# Side-chain substitutions in a minibinder against a DUF2202 protein

A lone phenylalanine stood out among the many arginines of the binding site on the target, a DUF2202 domain-containing protein from Bacillales. Variants of a 75-residue minibinder were compared at this site, each made from the best design so far. All structures and binding effects described here were predicted by computation rather than measured.

Target sequence: MHRQFENYGATGALNAASLSLPQMPTYALQDEYLAQARYNNVIGTFGETRTFVQIRAAEMRHIMALLSFFERYQIPLPMDESQNFITTPENLKAAYAQGVQGEIDNIAMYNRFLAFNLPNDIRFIFTQLRNASLNHLAAFERGVARG

Starting binder sequence: SKEEMAARMRQFIKDFPGLTEEELLKIVLFVFLDAFLAKQSEEDEDSDEPTEETLEENKEMREYIKELLKELLAE

Predicted starting complex, target first:
């Protein structure tokens, strides 16, 4: 299971021996696609809970913000392969826990990117995406606590 | 707050003068609407379902952000 993520999204970004400027937005976009696919699966399986609906909508805005870098920096747009990597949690509490782990990985990915010398526009957006993931982490943690 | 949002948006416009209005709108919606929704979720943590009032507030905030951006760009 963990080998499915070795070259994709946050896991790919954290496993990479080195990171180039084109790779960092690519891994970021992959991880946002993965989050979106997870939340679509949760909503389809367990219903339209507010937390998952709102955070899925946020992921769509994150994707749109990241897409501007691909055009601006002429980076090839990756295919959305995220459906290949999702798993269906057993229940809603497990779905919240899946969200917690996903946001932890996402935050770690952006922290790694922010250690590089980045163009100002990319640094700004990665900072905002990390901050958004901190908010999502808190929301998912509240969901775990509610059961 | 709305005052904090306007100040931050003004600074963002100043920091990124090469972006089109459409590009700016995508980014400001991400940055400011996400923050609003996160705060709202924190205040409403006892419910998993949005109210009609909550849904209307979200639409109003989106329009406010859009109109504020237009106003600040006209300065």
């Amino acid at each position: 299971m963990h080998r499915q993520f070795e070259n994709y999204g946050a896991t790919g970004a954290l496993n990479a021996a080195s990171l180039s400027l084109p790779q960092m937005p690519t891994y970021a976009l992959q991880d946002e696609y993965l989050a979106q696919a997870r939340y679509n699966n949760v909503i389809g399986t367990f219903g339209e809970t507010r937390t998952f609906v709102q955070i899925r909508a946020a992921e769509m805005r994150h994707i749109m913000a990241l897409l501007s870098f691909f055009e601006r920096y002429q980076i090839p747009l990756p295919m959305d392969e995220s459906q290949n990597f999702i798993t269906t949690p057993e229940n809603l509490k497990a779905a919240y826990a899946q969200g917690v782990q996903g946001e932890i990985d996402n935050i770690a990915m952006y922290n790694r990117f922010l250690a590089f010398n980045l163009p100002n526009d990319i640094r700004f957006i990665f900072t905002q995406l990390r901050n958004a993931s901190l908010n999502h982490l808190a929301a998912f943690e509240r969901g775990v606590a509610r059961g | 707050s709305k005052e904090e949002m306007a100040a931050r948006m003004r600074q963002f416009i100043k920091d990124f003068p090469g972006l089109t209005e459409e590009e700016l709108l995508k980014i400001v919606l991400f940055v400011f609407l996400d923050a609003f929704l996160a705060k709202q979720s924190e205040e409403d943590e006892d419910s998993d379902e949005p109210t009609e009032e909550t849904l209307e507030e979200n639409k109003e905030m989106r329009e406010y952000i859009k109109e504020l951006l237009k106003e600040l760009l006209a300065e």

## 1. F16Y

Binder Phe16, in a loop, rested against target Asn120, Asp121 and Phe124. Relative to the starting design, F16Y made the predicted interaction weaker and was not kept. The variant could not be placed reliably on the target. The added hydroxyl may have been hard to accommodate at a contact suited to a nonpolar ring.

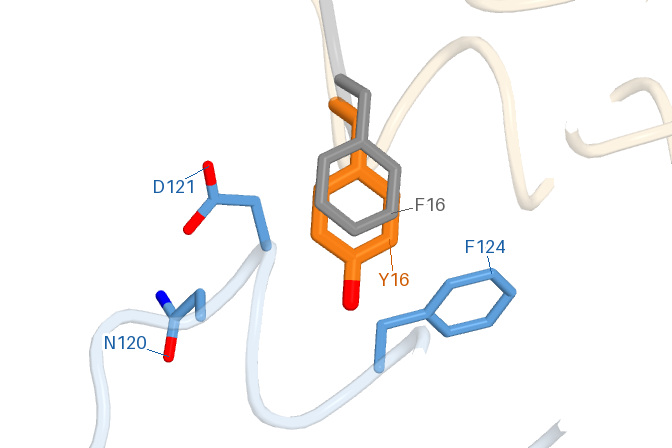
Close-up of F16Y, with the old side chain in gray, the new one in orange, and target Asn120, Asp121 and Phe124 in blue. Only one of the repeated predictions is pictured each time, with dashes for its possible hydrogen bonds; the text counts only contacts that most of the models share.

## 2. R8T and L29F

Binder Arg8 in helix 1 grazed target Gln128, and Leu29 in helix 2 grazed target Arg61. Carrying R8T and L29F, the binder formed a weaker modelled interaction than the starting design, and both were dropped. No dependable binding geometry emerged. The faint original contacts did not explain the loss, which could not be assigned to either substitution.

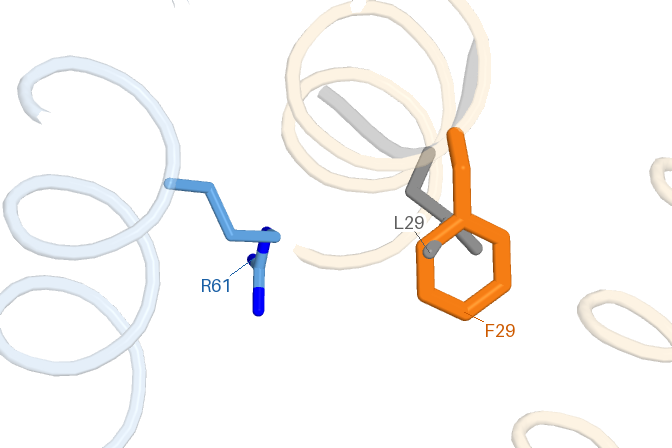
L29F beside target Arg61.

## 3. F30E and L37W

In binder helix 2, Phe30 lay against target His62, Ala65, Ile125, Gln128 and Leu129, while Leu37 just reached target Gln54 and Arg61. After F30E and L37W, the binder showed a loss in predicted affinity, so the starting design stood. The variant's placement was uncertain. A carboxylate in a partly hydrophobic patch could have been costly, as could the bulk of tryptophan.

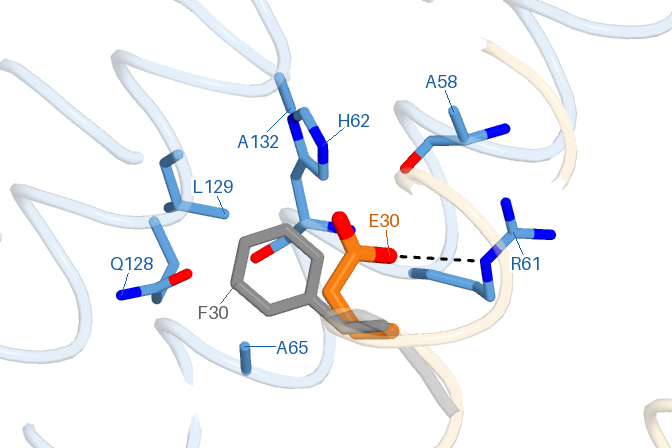
F30E among target Arg61, His62, Ala65, Gln128 and Leu129.

## 4. E45Y

Binder loop residue Glu45 formed a salt bridge with target Arg142 and a backbone hydrogen bond to target Arg146. E45Y weakened the computed interaction relative to the starting design and was discarded. No bound arrangement was predicted with confidence. A large, rigid ring may have fitted poorly where a flexible polar side chain had been.

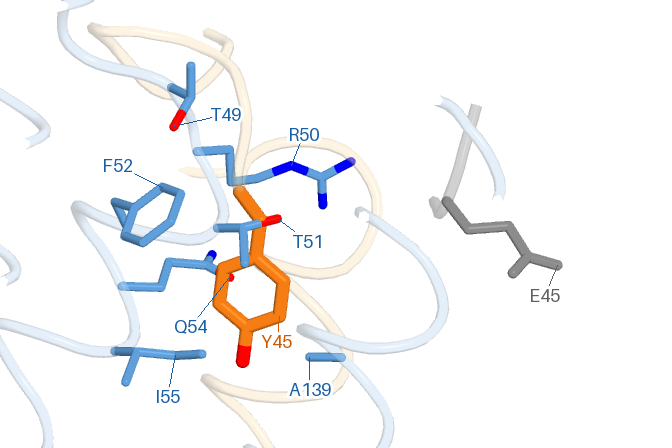
E45Y laid onto the earlier design's pose, near target Thr49, Arg50, Thr51, Gln54 and Ala139.

## 5. D44N

Asp44, in the same binder loop, lay against target Arg50 and formed a salt bridge with it. With D44N, the binder formed a stronger predicted interaction than the starting design and became the best design so far.

Asn44 gave up the salt bridge and hydrogen-bonded to target Arg50 through its backbone. Binder Gln40, Ser41 and Asp48 gained hydrogen bonds to target Gln54, Arg142 and the Thr51 backbone, respectively. Removing one charge from this very acidic loop may have let it settle more closely on the target.

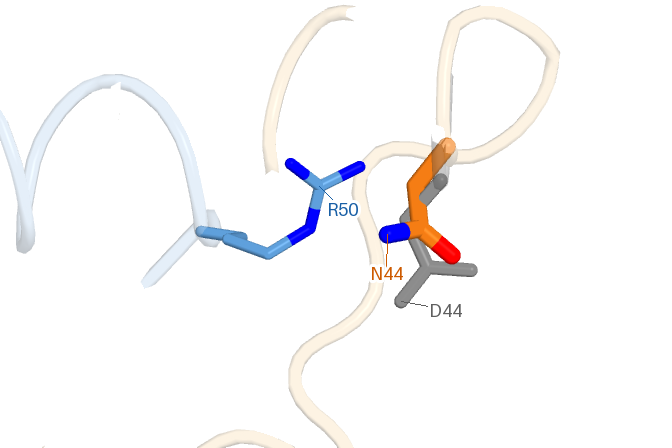
D44N beside target Arg50.

## 6. K26R and I27R

In binder helix 2, Lys26 contacted target Met64, and Ile27 contacted target Ile125. After K26R and I27R, the binder showed a large loss in predicted affinity relative to design 5, and the pair was rejected. The complex had no reliable pose. Placing a charge against hydrophobic target Ile125 was a plausible cause, although this design did not separate the two substitutions.

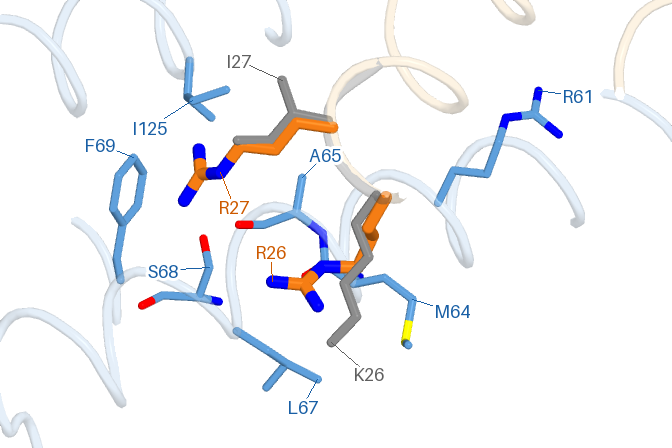
K26R and I27R laid onto the earlier design's pose, near target Met64, Ala65, Ser68 and Ile125.

## 7. L33M

Leu33, in binder helix 2, leaned on target Arg61. Relative to design 5, L33M made the predicted interaction much stronger, and it was carried forward.

Met33 still contacted target Arg61. Binder Leu37 now packed against target Gln54, and binder Arg62 no longer lay close to the like charge of target Arg61. The flexible, unbranched methionine may have let the helix seat better while easing that repulsion.

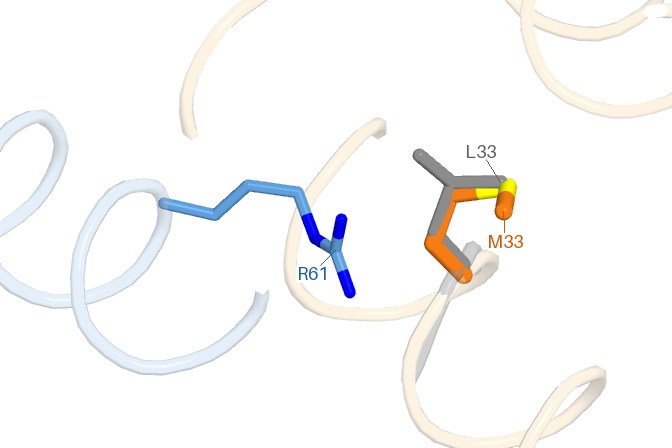
L33M beside target Arg61.

## 8. K26R

Binder Lys26, which touched target Met64, was next replaced on its own. Carrying K26R, the binder formed a stronger modelled interaction than design 7, and the substitution was retained.

Arg26 lay along target Met64 and Ala65 and hydrogen-bonded to the Met64 backbone and to target Ser68. Its guanidinium group, with several donors, probably reached partners that lysine could not. This pointed to I27R as the likely liability in design 6, although that design also lacked Met33.

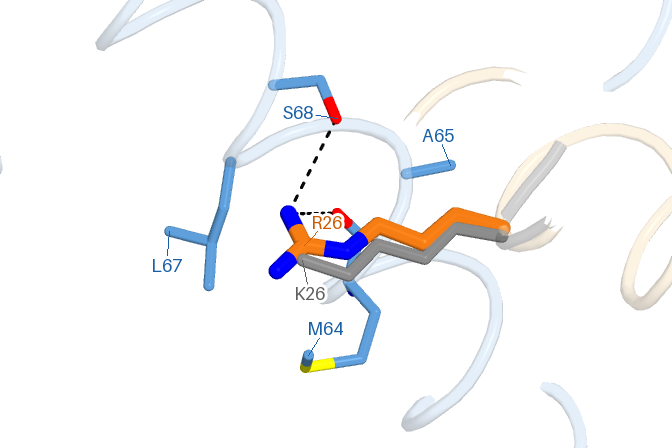
K26R with target Met64, Ala65, Leu67 and Ser68.

## 9. F30V and P50Y

Binder Phe30 at this stage contacted target Arg61, His62, Ala65, Gln128 and Leu129, whereas binder loop residue Pro50 only brushed target Glu48 and Arg50. After F30V and P50Y, the binder showed a gain in predicted affinity over design 8, and both were kept.

The smaller Val30 retained target Arg61 and His62, and Tyr50 packed against target Arg50 and Val53. Binder Ile27 shifted from target Ile125 to Phe124, and binder Thr54 reached target Arg50. Better loop packing or a reseated helix could have explained the gain, but neither substitution was tested alone.

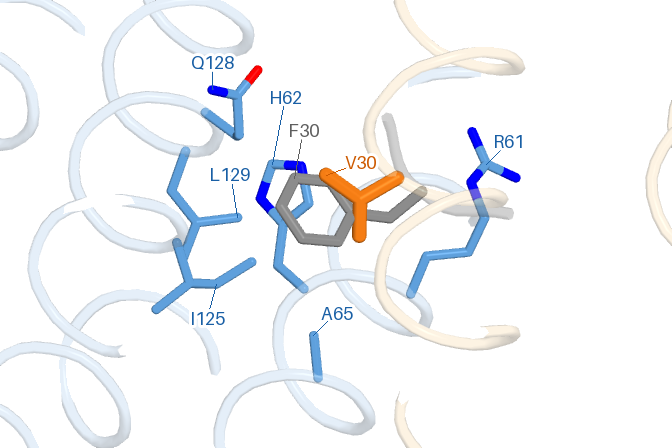
F30V among target Arg61, His62, Ala65, Ile125, Gln128 and Leu129.

## 10. L37D

Leu37, in binder helix 2, rested on target Gln54. Relative to design 9, L37D made the computed interaction neither clearly stronger nor weaker, and it was not adopted.

Asp37 formed a salt bridge with target Arg61. Binder Val31 and Asp34 gained contacts with target Phe124 and His62, respectively, while binder Asp48 lost its packing against target Arg50. The new ion pair may only have offset the lost packing and the cost of desolvating a carboxylate.

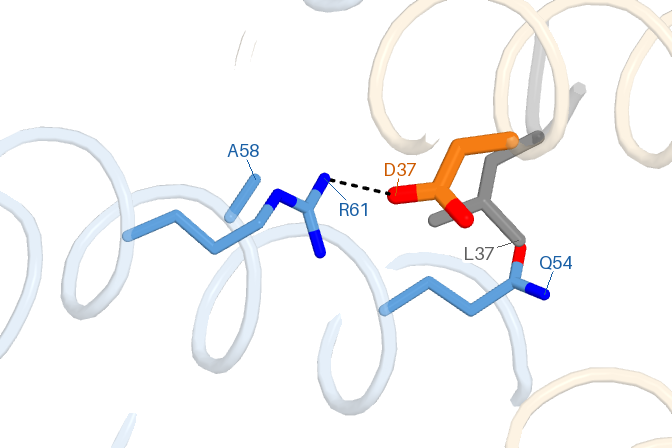
L37D with target Gln54, Ala58 and Arg61.

## 11. G18Y

Binder loop residue Gly18 hydrogen-bonded through its backbone to target Arg72. Carrying G18Y, the binder formed a predicted interaction that roughly matched that of design 9, which remained the best design so far. Tyr18 preserved the bond and added contact with target Asp121. An aromatic ring against a charged side chain apparently contributed little.

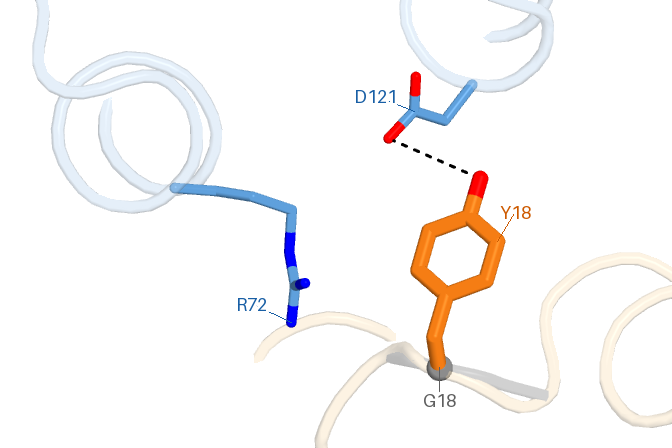
G18Y with target Arg72 and Asp121.

## 12. E45Q

Binder Glu45 now lay against target Arg142 and still had its backbone hydrogen bond to target Arg146. After E45Q, predicted affinity was about level with design 9, and glutamate was retained. Gln45 made the same contacts. Together with design 4, this suggested that size and flexibility mattered more here than charge.

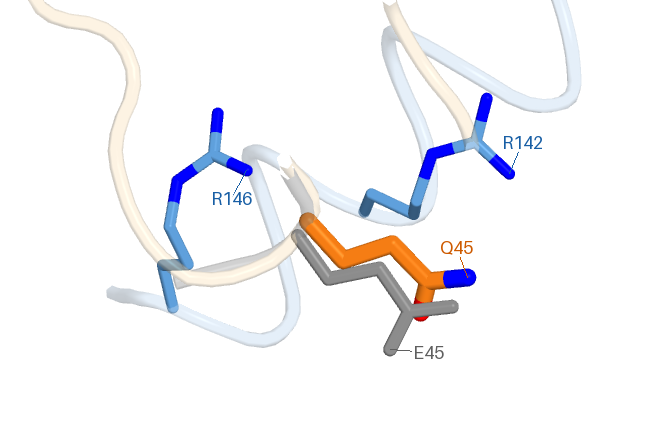
E45Q with target Arg142 and Arg146.

## 13. S41A

Ser41, in binder helix 2, hydrogen-bonded to target Arg142. S41A left the modelled interaction about as strong as in design 9 and was not carried forward. Ala41 made only glancing contact with target Arg50 and Arg142. The lost hydrogen bond was probably worth little, as is common when water can replace a partner.

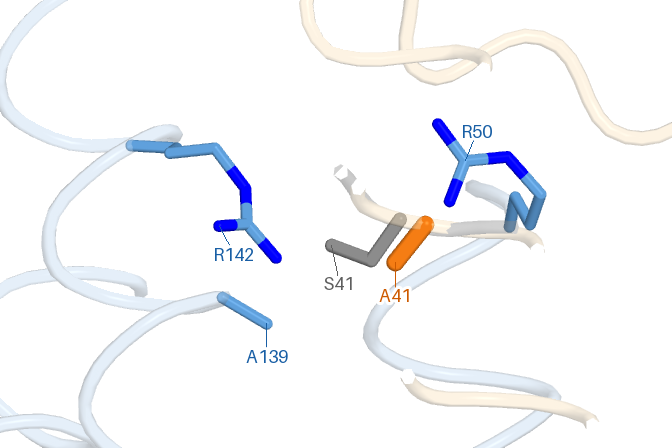
S41A with target Arg50, Ala139 and Arg142.

## 14. L19E and Y50L

In separate binder loops, Leu19 contacted target Arg72, and Tyr50 contacted target Arg50 and Val53. With L19E and Y50L, the binder formed a stronger predicted interaction than design 9 and became the best design so far.

Glu19 stayed against target Arg72 and added a salt bridge, while Leu50 kept both of the tyrosine's partners. Binder Phe12 gained contact with target Gln128, and binder Pro17 with target Asn120 and Asp121. Binder Phe16, Gly18 and Arg26 lost their respective contacts with target Asp121, Arg72 and Ala65. Charge pairing was a plausible source of the gain, but its share could not be separated from that of Y50L.

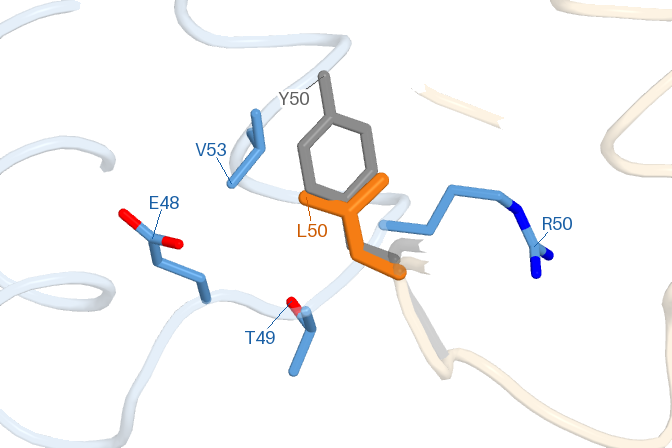
Y50L with target Glu48, Thr49, Arg50 and Val53.

## 15. P17K

Binder loop residue Pro17 sat against target Asn120, Asp121 and Phe124. After P17K, the binder showed a loss in predicted affinity relative to design 14, and proline was kept.

Lys17 made no consistent contact with the target. Binder Phe12 and Glu19 lost their packing against target Gln128 and Arg72, and binder Glu23 lost a hydrogen bond to target Ser68. The proline ring probably supplied a compact contact surface and also held the loop in shape.

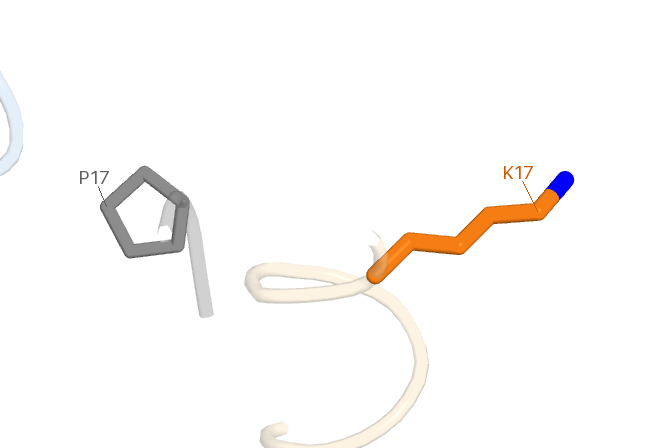
P17K, with the old binder laid onto the new pose and no target residue close enough to be drawn.

## 16. F16S and D48N

Binder Phe16 touched target Phe124. In the acidic loop, binder Asp48 contacted target Thr49, formed salt bridges with target Arg50 and Arg146, and hydrogen-bonded to target Thr51, Tyr96 and the Arg50 backbone. Relative to design 14, F16S and D48N made the predicted interaction much weaker, and neither was kept.

Ser16 still touched target Phe124. Asn48 hydrogen-bonded to target Tyr96, Arg146 and the Arg50 backbone, but lost both salt bridges and the bonds to Thr51. Binder Glu19 and Thr54 also lost packing, and binder Arg26 replaced Glu23 as the hydrogen-bond partner of target Ser68. The missing charge, the missing aromatic ring or both could have been responsible.

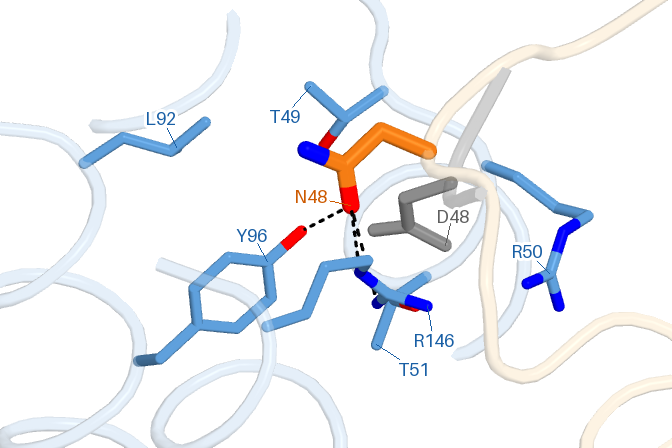
D48N with target Thr49, Arg50, Thr51, Tyr96 and Arg146.

## The final design and what the predictions favored

Design 14 was the best overall, with a confidently modelled interface and much stronger predicted binding than the start. It differed from the starting design by L19E, K26R, F30V, L33M, D44N and P50L.

Final binder sequence: SKEEMAARMRQFIKDFPGETEEELLRIVLVVFMDAFLAKQSEENEDSDELTEETLEENKEMREYIKELLKELLAE

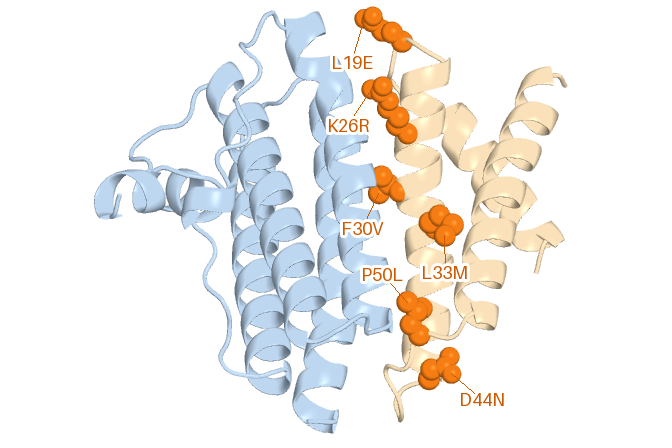
The whole final complex, with the target in pale blue, the binder in pale orange and the side chains that differ from the start as orange spheres.

Along binder helix 2, the predictions favored nonpolar side chains: Ile27 against target Phe124 and Ile125, Val30 against target Arg61, His62 and Leu129, and especially a flexible Met33 against target Arg61. Arginine was preferred to lysine at binder position 26, where it could hydrogen-bond to the target backbone.

In the first binder loop, the favored arrangement placed Phe16 and Pro17 on target Phe124 and Glu19 opposite target Arg72. In the acidic loop, it combined a neutral Asn44, a charged Asp48 bridging target Arg50 and Arg146, and a hydrophobic Leu50 against target Arg50 and Val53. The evidence for binder positions 19, 27, 30, 48 and 50 came only from paired substitutions and was therefore less certain.

The predictions disfavored tyrosine at binder positions 16 and 45, lysine in place of Pro17 and, more tentatively, charges at 27 or 30 and removal of the charge at 48. L37D, G18Y, E45Q and S41A made little computed difference. Despite the site's many arginines, acidic side chains were not favored everywhere, and their value appeared to depend on how well the surrounding packing and hydrogen bonds accommodated them.